# A nanobody against a DUF503 protein

A leucine, flanked in sequence by a glutamate and an arginine, marks this site on a DUF503 domain-containing protein from Armatimonadota. The site combines a strand with a stretch of helix, and the binder is a nanobody.

Target sequence, possibly one domain of the protein: MLIGALTVSYRLEGVETLKAKRQVVRGLLDSARNKFRIAAAEVEDLNLIGNVTLGFAAVSNDRRHLASLLQHLKEHLDSRMSYRITELREEVFEV

Starting nanobody: EVQLVESGGGLVQPGGSLRLSCAASGRIYIVFESGWFRQAPGKGRELVASINWNGRNTYYPDSVEGRFTISRDNAKRMVYLQMNSLRAEDTAVYYCAAGNKPGLDDEDVYWGQGTQVTVSS

Computed backbone of the complex, before any changes:
Amino acid sequence: MLIGALTVSYRLEGVETLKAKRQVVRGLLDSARNKFRIAAAEVEDLNLIGNVTLGFAAVSNDRRHLASLLQHLKEHLDSRMSYRITELREEVFEV
Amino acid sequence: EVQLVESGGGLVQPGGSLRLSCAASGRIYIVFESGWFRQAPGKGRELVASINWNGRNTYYPDSVEGRFTISRDNAKRMVYLQMNSLRAEDTAVYYCAAGNKPGLDDEDVYWGQGTQVTVSS
């Protein structure tokens, strides 16, 4: 069984309150979940207004399908052009 | 564990071409930005190409622009450097580099062991 994981960090320009940040985060997580049927959460910097770190995970038995899913996920997250991606970390491993 | 392995170096005549490859392996794929550096004997390390994770942002210094082309294939975890119109001054050890953040001059940059390129008659 293979697990694919992606960690994405964003800089949120123009977001000035934790309430506004939480709204942005909810939108990002919901859109990724709806399109890819993956596990997703905010995993770091929860109380920092200008930064977001999101984590994503998927399972597969096919390494090529998992690589394709992770690539499409990165492209989807990049299509949110209002927020600058500042860090990416990708892992694939067998369990 | 992160591992970068360069290949494709060698001896080539002036005006010739080489294609360097950088294969990334291990559990973690360092993907945000990748690049190629070179170091000639007695000189500092010089960036010669960089590319971001989606391939849309590339950079080349004037010394190689128009002659070198960086590309990547994330499904294969490969980064490439096509070097055309090679000159004697391109002779160096070429290093692949990868980072999780913008900029390949940060302390969180991973390096390959290098591959020798020699341009000589």

Every structure here, and every gain, loss or tie, is a computed estimate rather than a measurement. Numbering runs sequentially along each chain and follows no antibody scheme. All substitutions are in the binder, and each mutant is compared with the working design, the best so far, which is initially the starting nanobody.

## CDR1 along the strand, CDR2 at the helix

What does Phe32→Val/Asn54→Arg do? This mutant is expected to be a much weaker binder. In CDR1, Phe32 lies across target Ile85, Thr86, Glu87 and Leu88, while Asn54 in CDR2 hydrogen-bonds to target Asp78. Valine offers less surface and arginine is far longer than asparagine, so either could spoil the fit. The mutant has no reliable modelled position on the target.

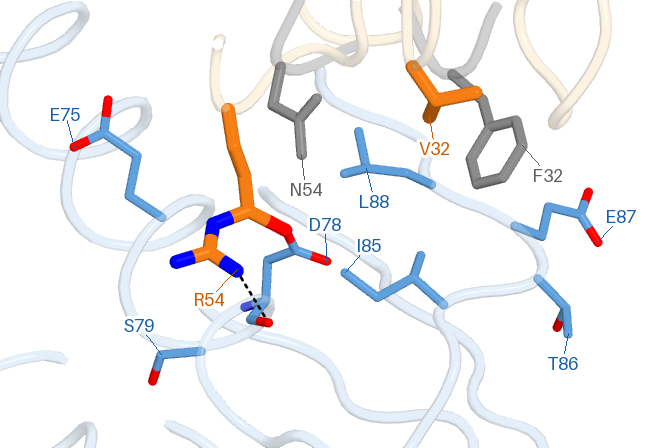
Phe32→Val/Asn54→Arg near target Asp78 and Ile85 to Leu88, with old side chains gray, new ones orange and target residues blue. Dashes in these pictures mark polar contacts in a single prediction; a bond that most other predictions lack is treated as absent in the text.

How does Arg27→Tyr/Phe32→Gly fare? Predicted affinity decreases sharply. Arg27, in CDR1, forms a salt bridge with target Glu91, rests against Phe93 and makes a backbone hydrogen bond with Val92. Tyrosine lacks its charge and glycine removes the Phe32 ring, so two contact points change at once, and no dependable complex emerges.

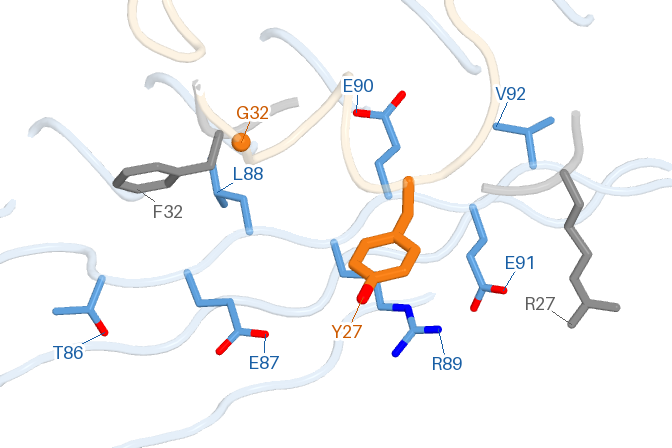
Arg27→Tyr/Phe32→Gly, overlaid on the earlier pose, near target Thr86 to Val92.

What follows from Arg56→Met/Pro102→Thr? The mutant scores far below the working design in silico. Arg56 in CDR2 makes a salt bridge with target Asp78, which methionine cannot reproduce, while Pro102 in CDR3 only grazes target Thr86. The docking becomes uncertain, and either lost charge or an altered loop could be responsible.

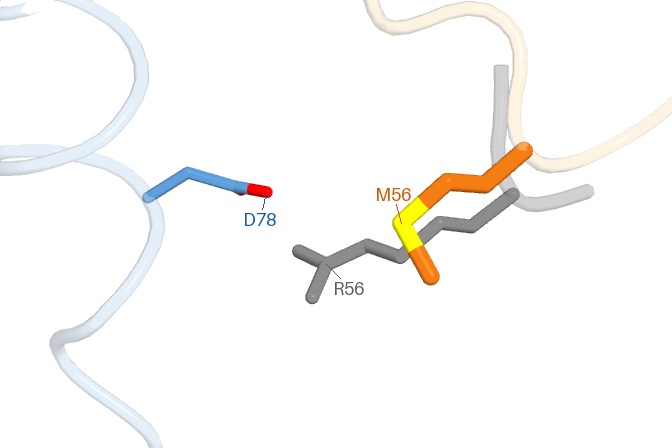
Arg56→Met beside target Asp78.

What about Ile28→Asn alone? It underperforms in silico. Ile28 in CDR1 leans against target Glu91, and asparagine replaces that nonpolar side chain with an amide. With no settled pose to inspect, the reason remains open.

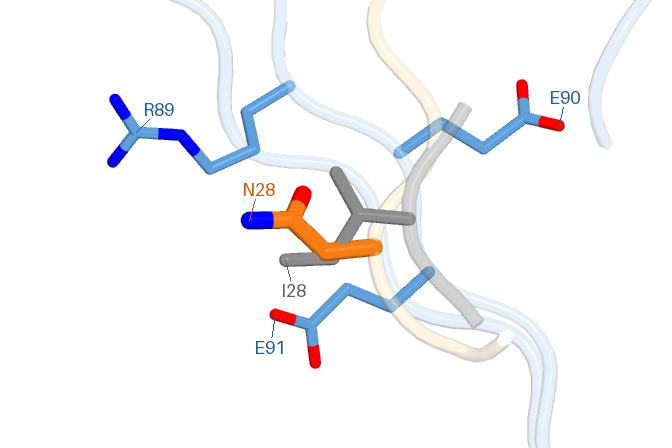
Ile28→Asn near target Arg89, Glu90 and Glu91.

What is the effect of Arg27→Asp? Predicted affinity decreases. A short, negative side chain replaces the one that paired with target Glu91 and reached Phe93. The mutant cannot be placed reliably, but a lost salt bridge and repulsion from Glu91 are plausible causes.

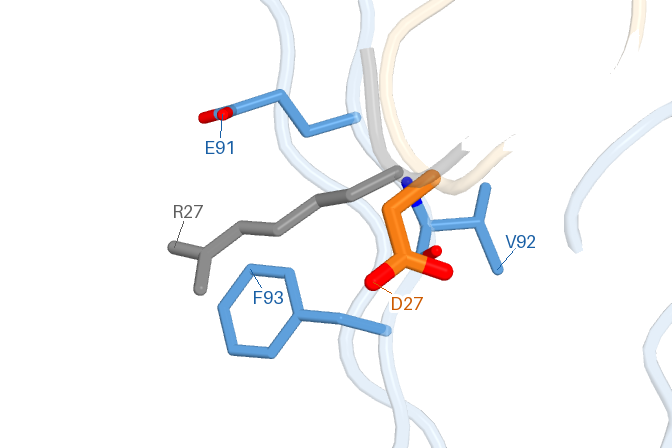
Arg27→Asp near target Glu91, Val92 and Phe93.

How does Phe32→Ile/Asn54→Thr compare? It is predicted to bind much worse, in no well-defined orientation. Isoleucine stays hydrophobic but lacks the flat ring that covers target Ile85 to Leu88, and threonine may fall short of target Asp78. Every mutant so far that replaces Phe32 does badly, though each has a second substitution.

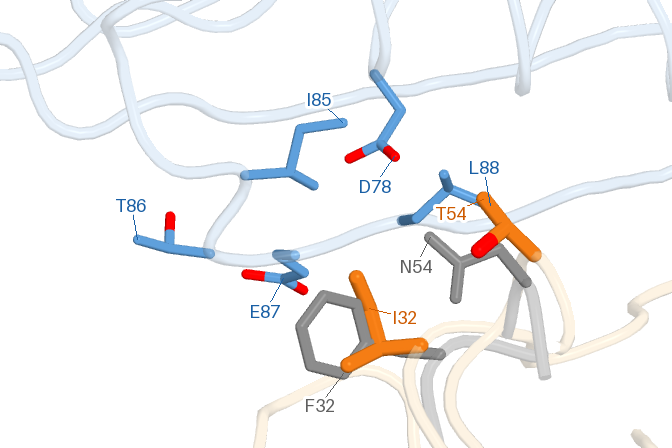
Phe32→Ile/Asn54→Thr near target Asp78 and Ile85 to Leu88.

## The two ends of the strand

Where does Arg27→Lys/Pro102→Tyr land? It falls far below the working design in silico. Lysine keeps a positive charge for target Glu91 but lacks arginine's broad, flat tip, while tyrosine adds bulk near target Thr86. No trustworthy pose results, and the pairing leaves open whether lysine alone would serve.

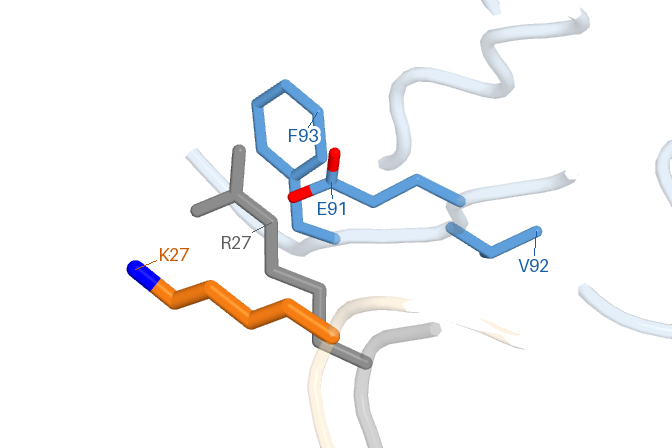
Arg27→Lys near target Glu91, Val92 and Phe93.

What happens with Pro102→Met by itself? A weaker binder is expected, and its placement is uncertain. The faint contact between Pro102 and target Thr86 hardly explains this. Proline restricts the backbone, so it may help hold CDR3 in shape, and its loss may also contribute in the double mutants that replace it.

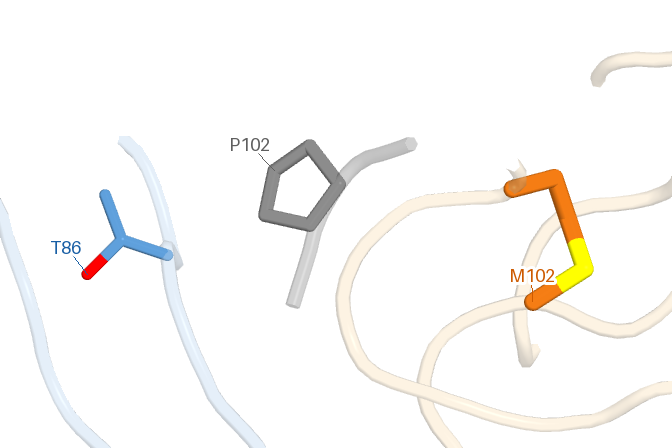
Pro102→Met, overlaid on the earlier pose, beside target Thr86.

## Where the helix meets the strand

What does Trp53→Asn/Pro102→Leu bring? It underperforms by a wide margin in silico. Trp53 in CDR2 spans the target's helix and strand, touching Lys74, Asp78 and Leu88. Asparagine is probably too small to do the same, but Pro102 is also gone, and the poorly defined complex cannot separate the two effects.

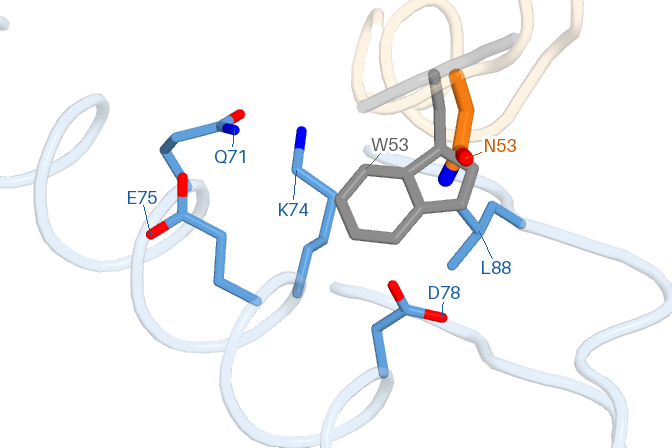
Trp53→Asn, overlaid on the earlier pose, near target Lys74, Asp78 and Leu88.

How about Arg27→Leu/Val31→Phe? Predicted binding is worse. Leucine cannot form the salt bridge with target Glu91, and phenylalanine may crowd the spot where Val31 of CDR1 meets target Leu88. Both are inferences, since the mutant does not dock convincingly.

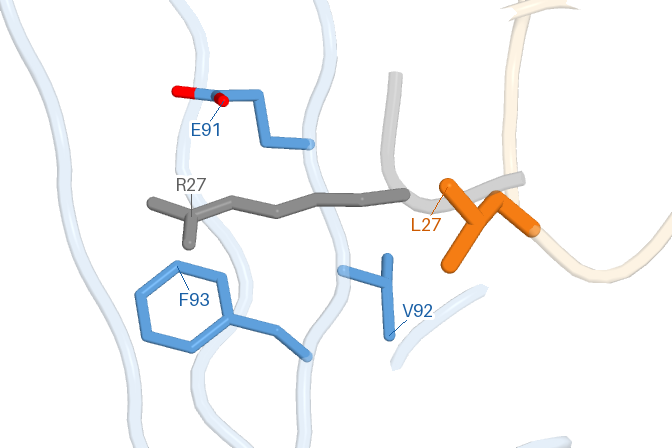
Arg27→Leu, overlaid on the earlier pose, near target Glu91, Val92 and Phe93.

What comes of Tyr29→Lys/Trp53→Lys? Predicted affinity drops steeply. Tyr29 in CDR1 lies against target Glu90 and shares a backbone hydrogen bond with it. Lysines could in principle pair with target Glu90 and Asp78, but two aromatic surfaces are lost and no stable placement is found.

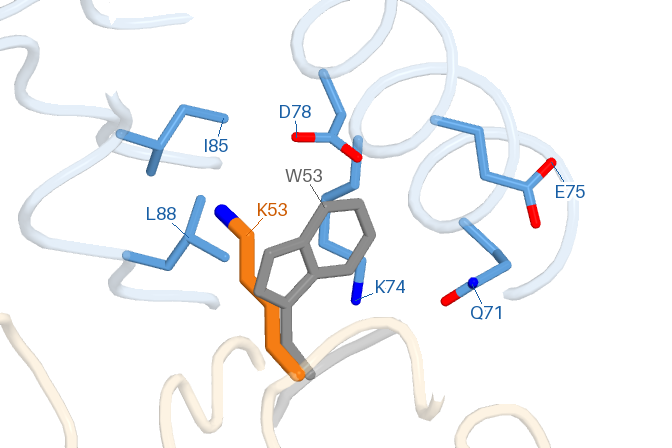
Trp53→Lys, overlaid on the earlier pose, near target Lys74, Asp78, Ile85 and Leu88.

And with Tyr29→Leu/Trp53→Ser? This mutant, too, is expected to be a far weaker binder, with an unresolved pose. Leucine keeps some bulk for target Glu90, but serine offers little to cover target Lys74, Asp78 and Leu88. Since Tyr29 changes only together with Trp53, its own importance is unknown.

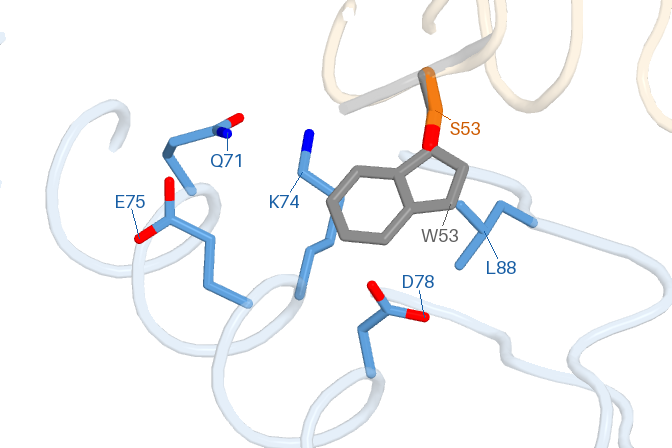
Trp53→Ser, overlaid on the earlier pose, near target Lys74, Asp78 and Leu88.

## CDR1 and its neighbouring loops

What is the result of Ile28→Ser/Asn52→Arg? It outperforms the working design in silico and takes its place. Ser28 hydrogen-bonds to target Glu91, where isoleucine only packed, while position 52 in CDR2 has no steady target contact before or after. Binder Arg27 gains packing against target Glu91, and Val31 against target Lys74, while Asn54 loses its hydrogen bond to target Asp78. Neither substitution can be credited alone, and the earlier Asn28 mutant shows that polarity at position 28 is not sufficient.

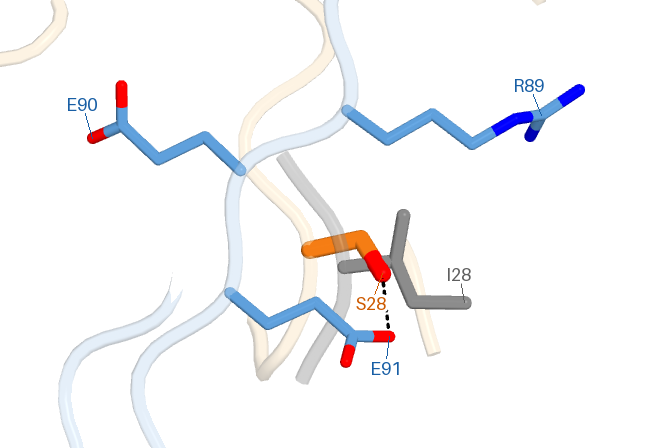
Ile28→Ser near target Arg89, Glu90 and Glu91.

How does Val31→Ile/Asn100→Tyr perform on this background? It is predicted to bind worse. Ile31 touches target Lys74 and Leu88, as valine does. In CDR3, Tyr100 keeps asparagine's backbone hydrogen bond to target Leu88 and lies against Glu87 and Arg89. However, packing is lost between Trp53 and target Ile85, and between the binder's framework Asn74 and target Gln71. The added bulk may shift the nanobody on the site.

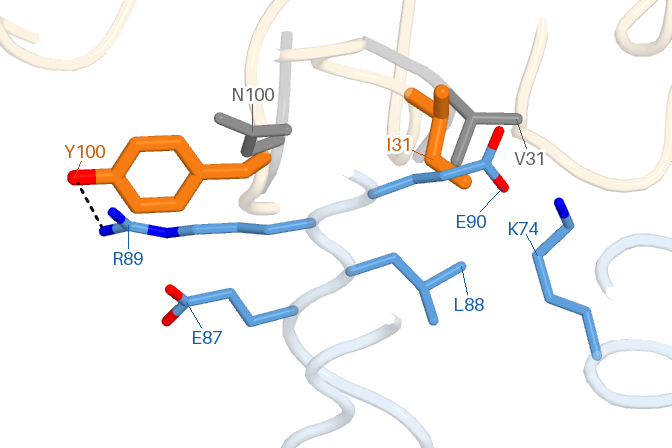
Val31→Ile/Asn100→Tyr near target Lys74 and Glu87 to Glu90.

What does Ile30→Pro change? Predicted affinity increases, and this mutant becomes the working design. Neither side chain at this CDR1 position touches the target steadily, and the hydrogen bond from Ser28 to target Glu91 disappears, so contacts do not explain the gain. Proline may stiffen the loop in a shape that suits the strand.

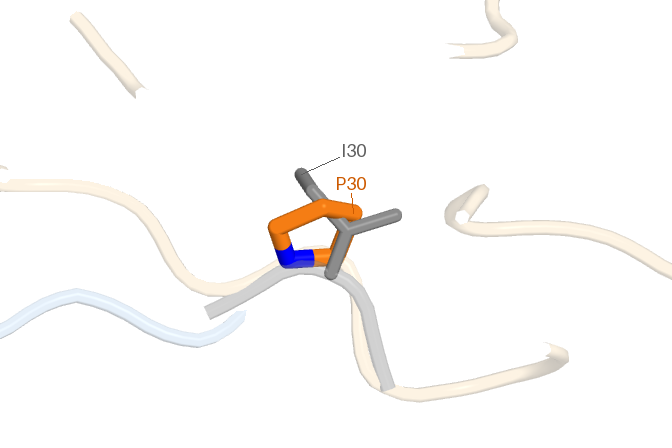
Ile30→Pro, with no target residue close enough to be drawn.

## CDR3 and CDR2 around the target's Leu88

What happens with Asn100→Gly? It scores far below the working design in silico. The backbone hydrogen bond to target Leu88 survives, but packing against target Arg89 goes, as does the contact of Val31 with target Lys74. New interactions do not compensate: Ser28 hydrogen-bonds to target Glu91, Val31 makes a backbone hydrogen bond with target Leu88, and binder Arg77 forms a salt bridge with target Glu90. Glycine may leave CDR3 too loose and too thinly packed.

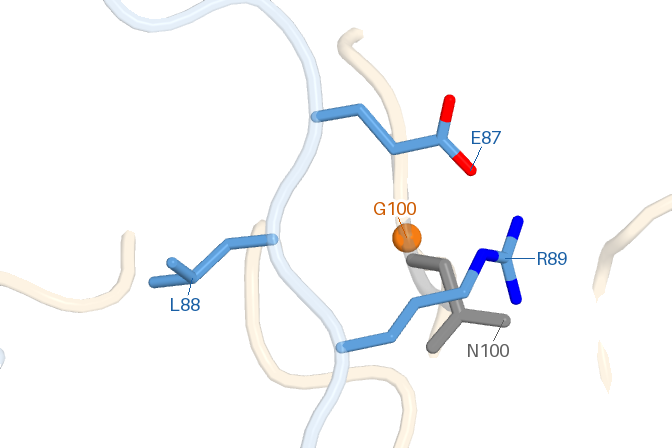
Asn100→Gly near target Glu87, Leu88 and Arg89.

What does Trp53→Lys do on its own? Predicted affinity decreases greatly, and the docking is no longer reliable. In the working design, Trp53 touches target Lys74, Asp78, Ile85 and Leu88. This single substitution isolates the position: the pocket apparently needs a broad ring more than another positive charge, consistent with the earlier asparagine, lysine and serine mutants.

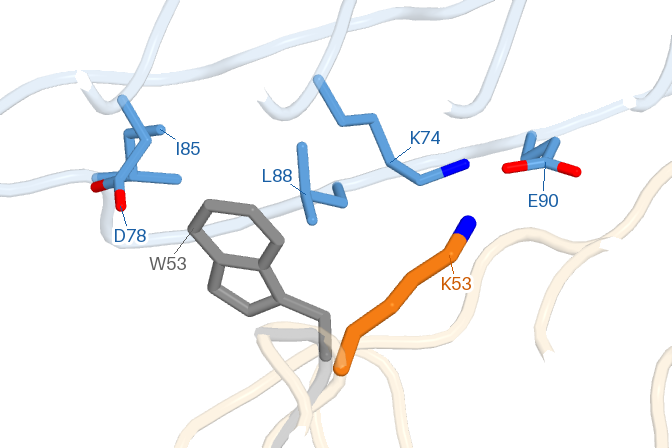
Trp53→Lys, overlaid on the earlier pose, near target Lys74, Asp78, Ile85 and Leu88.

How does Lys101→Arg fare? Predicted affinity is essentially unchanged, so Lys101 stays. Both side chains at this CDR3 position rest against target Glu87. Arginine adds a salt bridge to it but also comes close to the positive target Arg89, and the two effects may cancel.

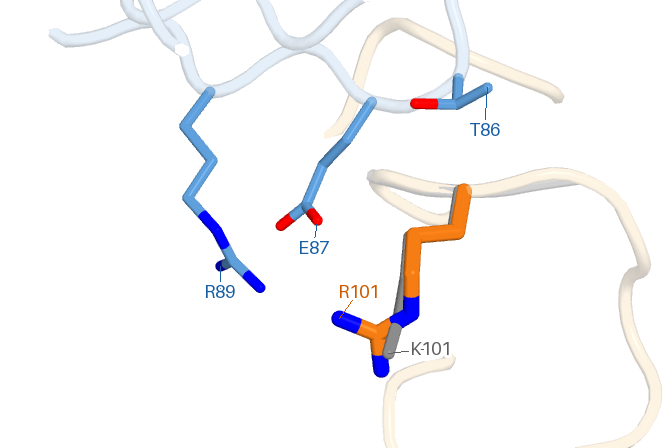
Lys101→Arg near target Thr86, Glu87 and Arg89.

## The whole interface

The best design overall carries Ile28→Ser/Ile30→Pro/Asn52→Arg. It is predicted to bind far better than the starting nanobody, with a confidently modelled interface, although none of the three new residues makes a steady contact with the target.

Final nanobody: EVQLVESGGGLVQPGGSLRLSCAASGRSYPVFESGWFRQAPGKGRELVASIRWNGRNTYYPDSVEGRFTISRDNAKRMVYLQMNSLRAEDTAVYYCAAGNKPGLDDEDVYWGQGTQVTVSS

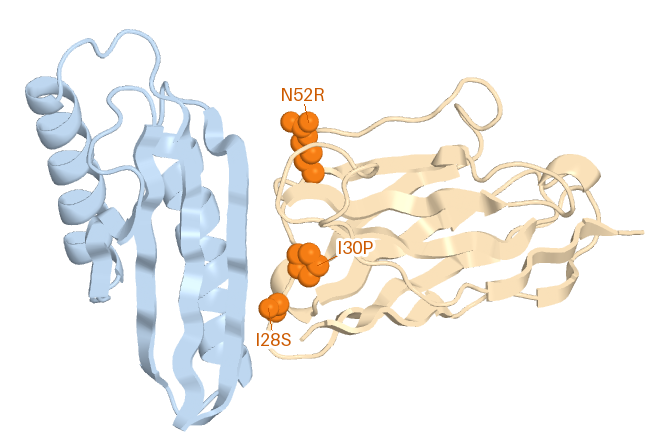
The final complex, with the target pale blue, the binder pale orange and side chains that differ from the start as orange spheres.

The predictions favor a binder that follows the target's strand, making backbone hydrogen bonds from Asn100 to target Leu88, Tyr29 to target Glu90, and Arg27 to target Val92. They favor a large aromatic ring at position 53, between target Lys74, Asp78, Ile85 and Leu88, and a long positive side chain at 27 for target Glu91 and Phe93.

Keeping the rings of Phe32 and Tyr29, the compact Val31 and the charge of Arg56 beside target Asp78 also appears wise, though these are tested only in double mutants. Binder Asn74 adds an untested hydrogen bond to target Gln71. Position 101 accepts lysine or arginine, and prolines at 30 and 102 are favored, perhaps for loop shape.

The predictions argue against small or flexible replacements for Trp53, a negative charge at 27, asparagine at 28, glycine at 100, and extra bulk at 31 and 100 together. Here, an added hydrogen bond or salt bridge does not by itself mean stronger predicted binding.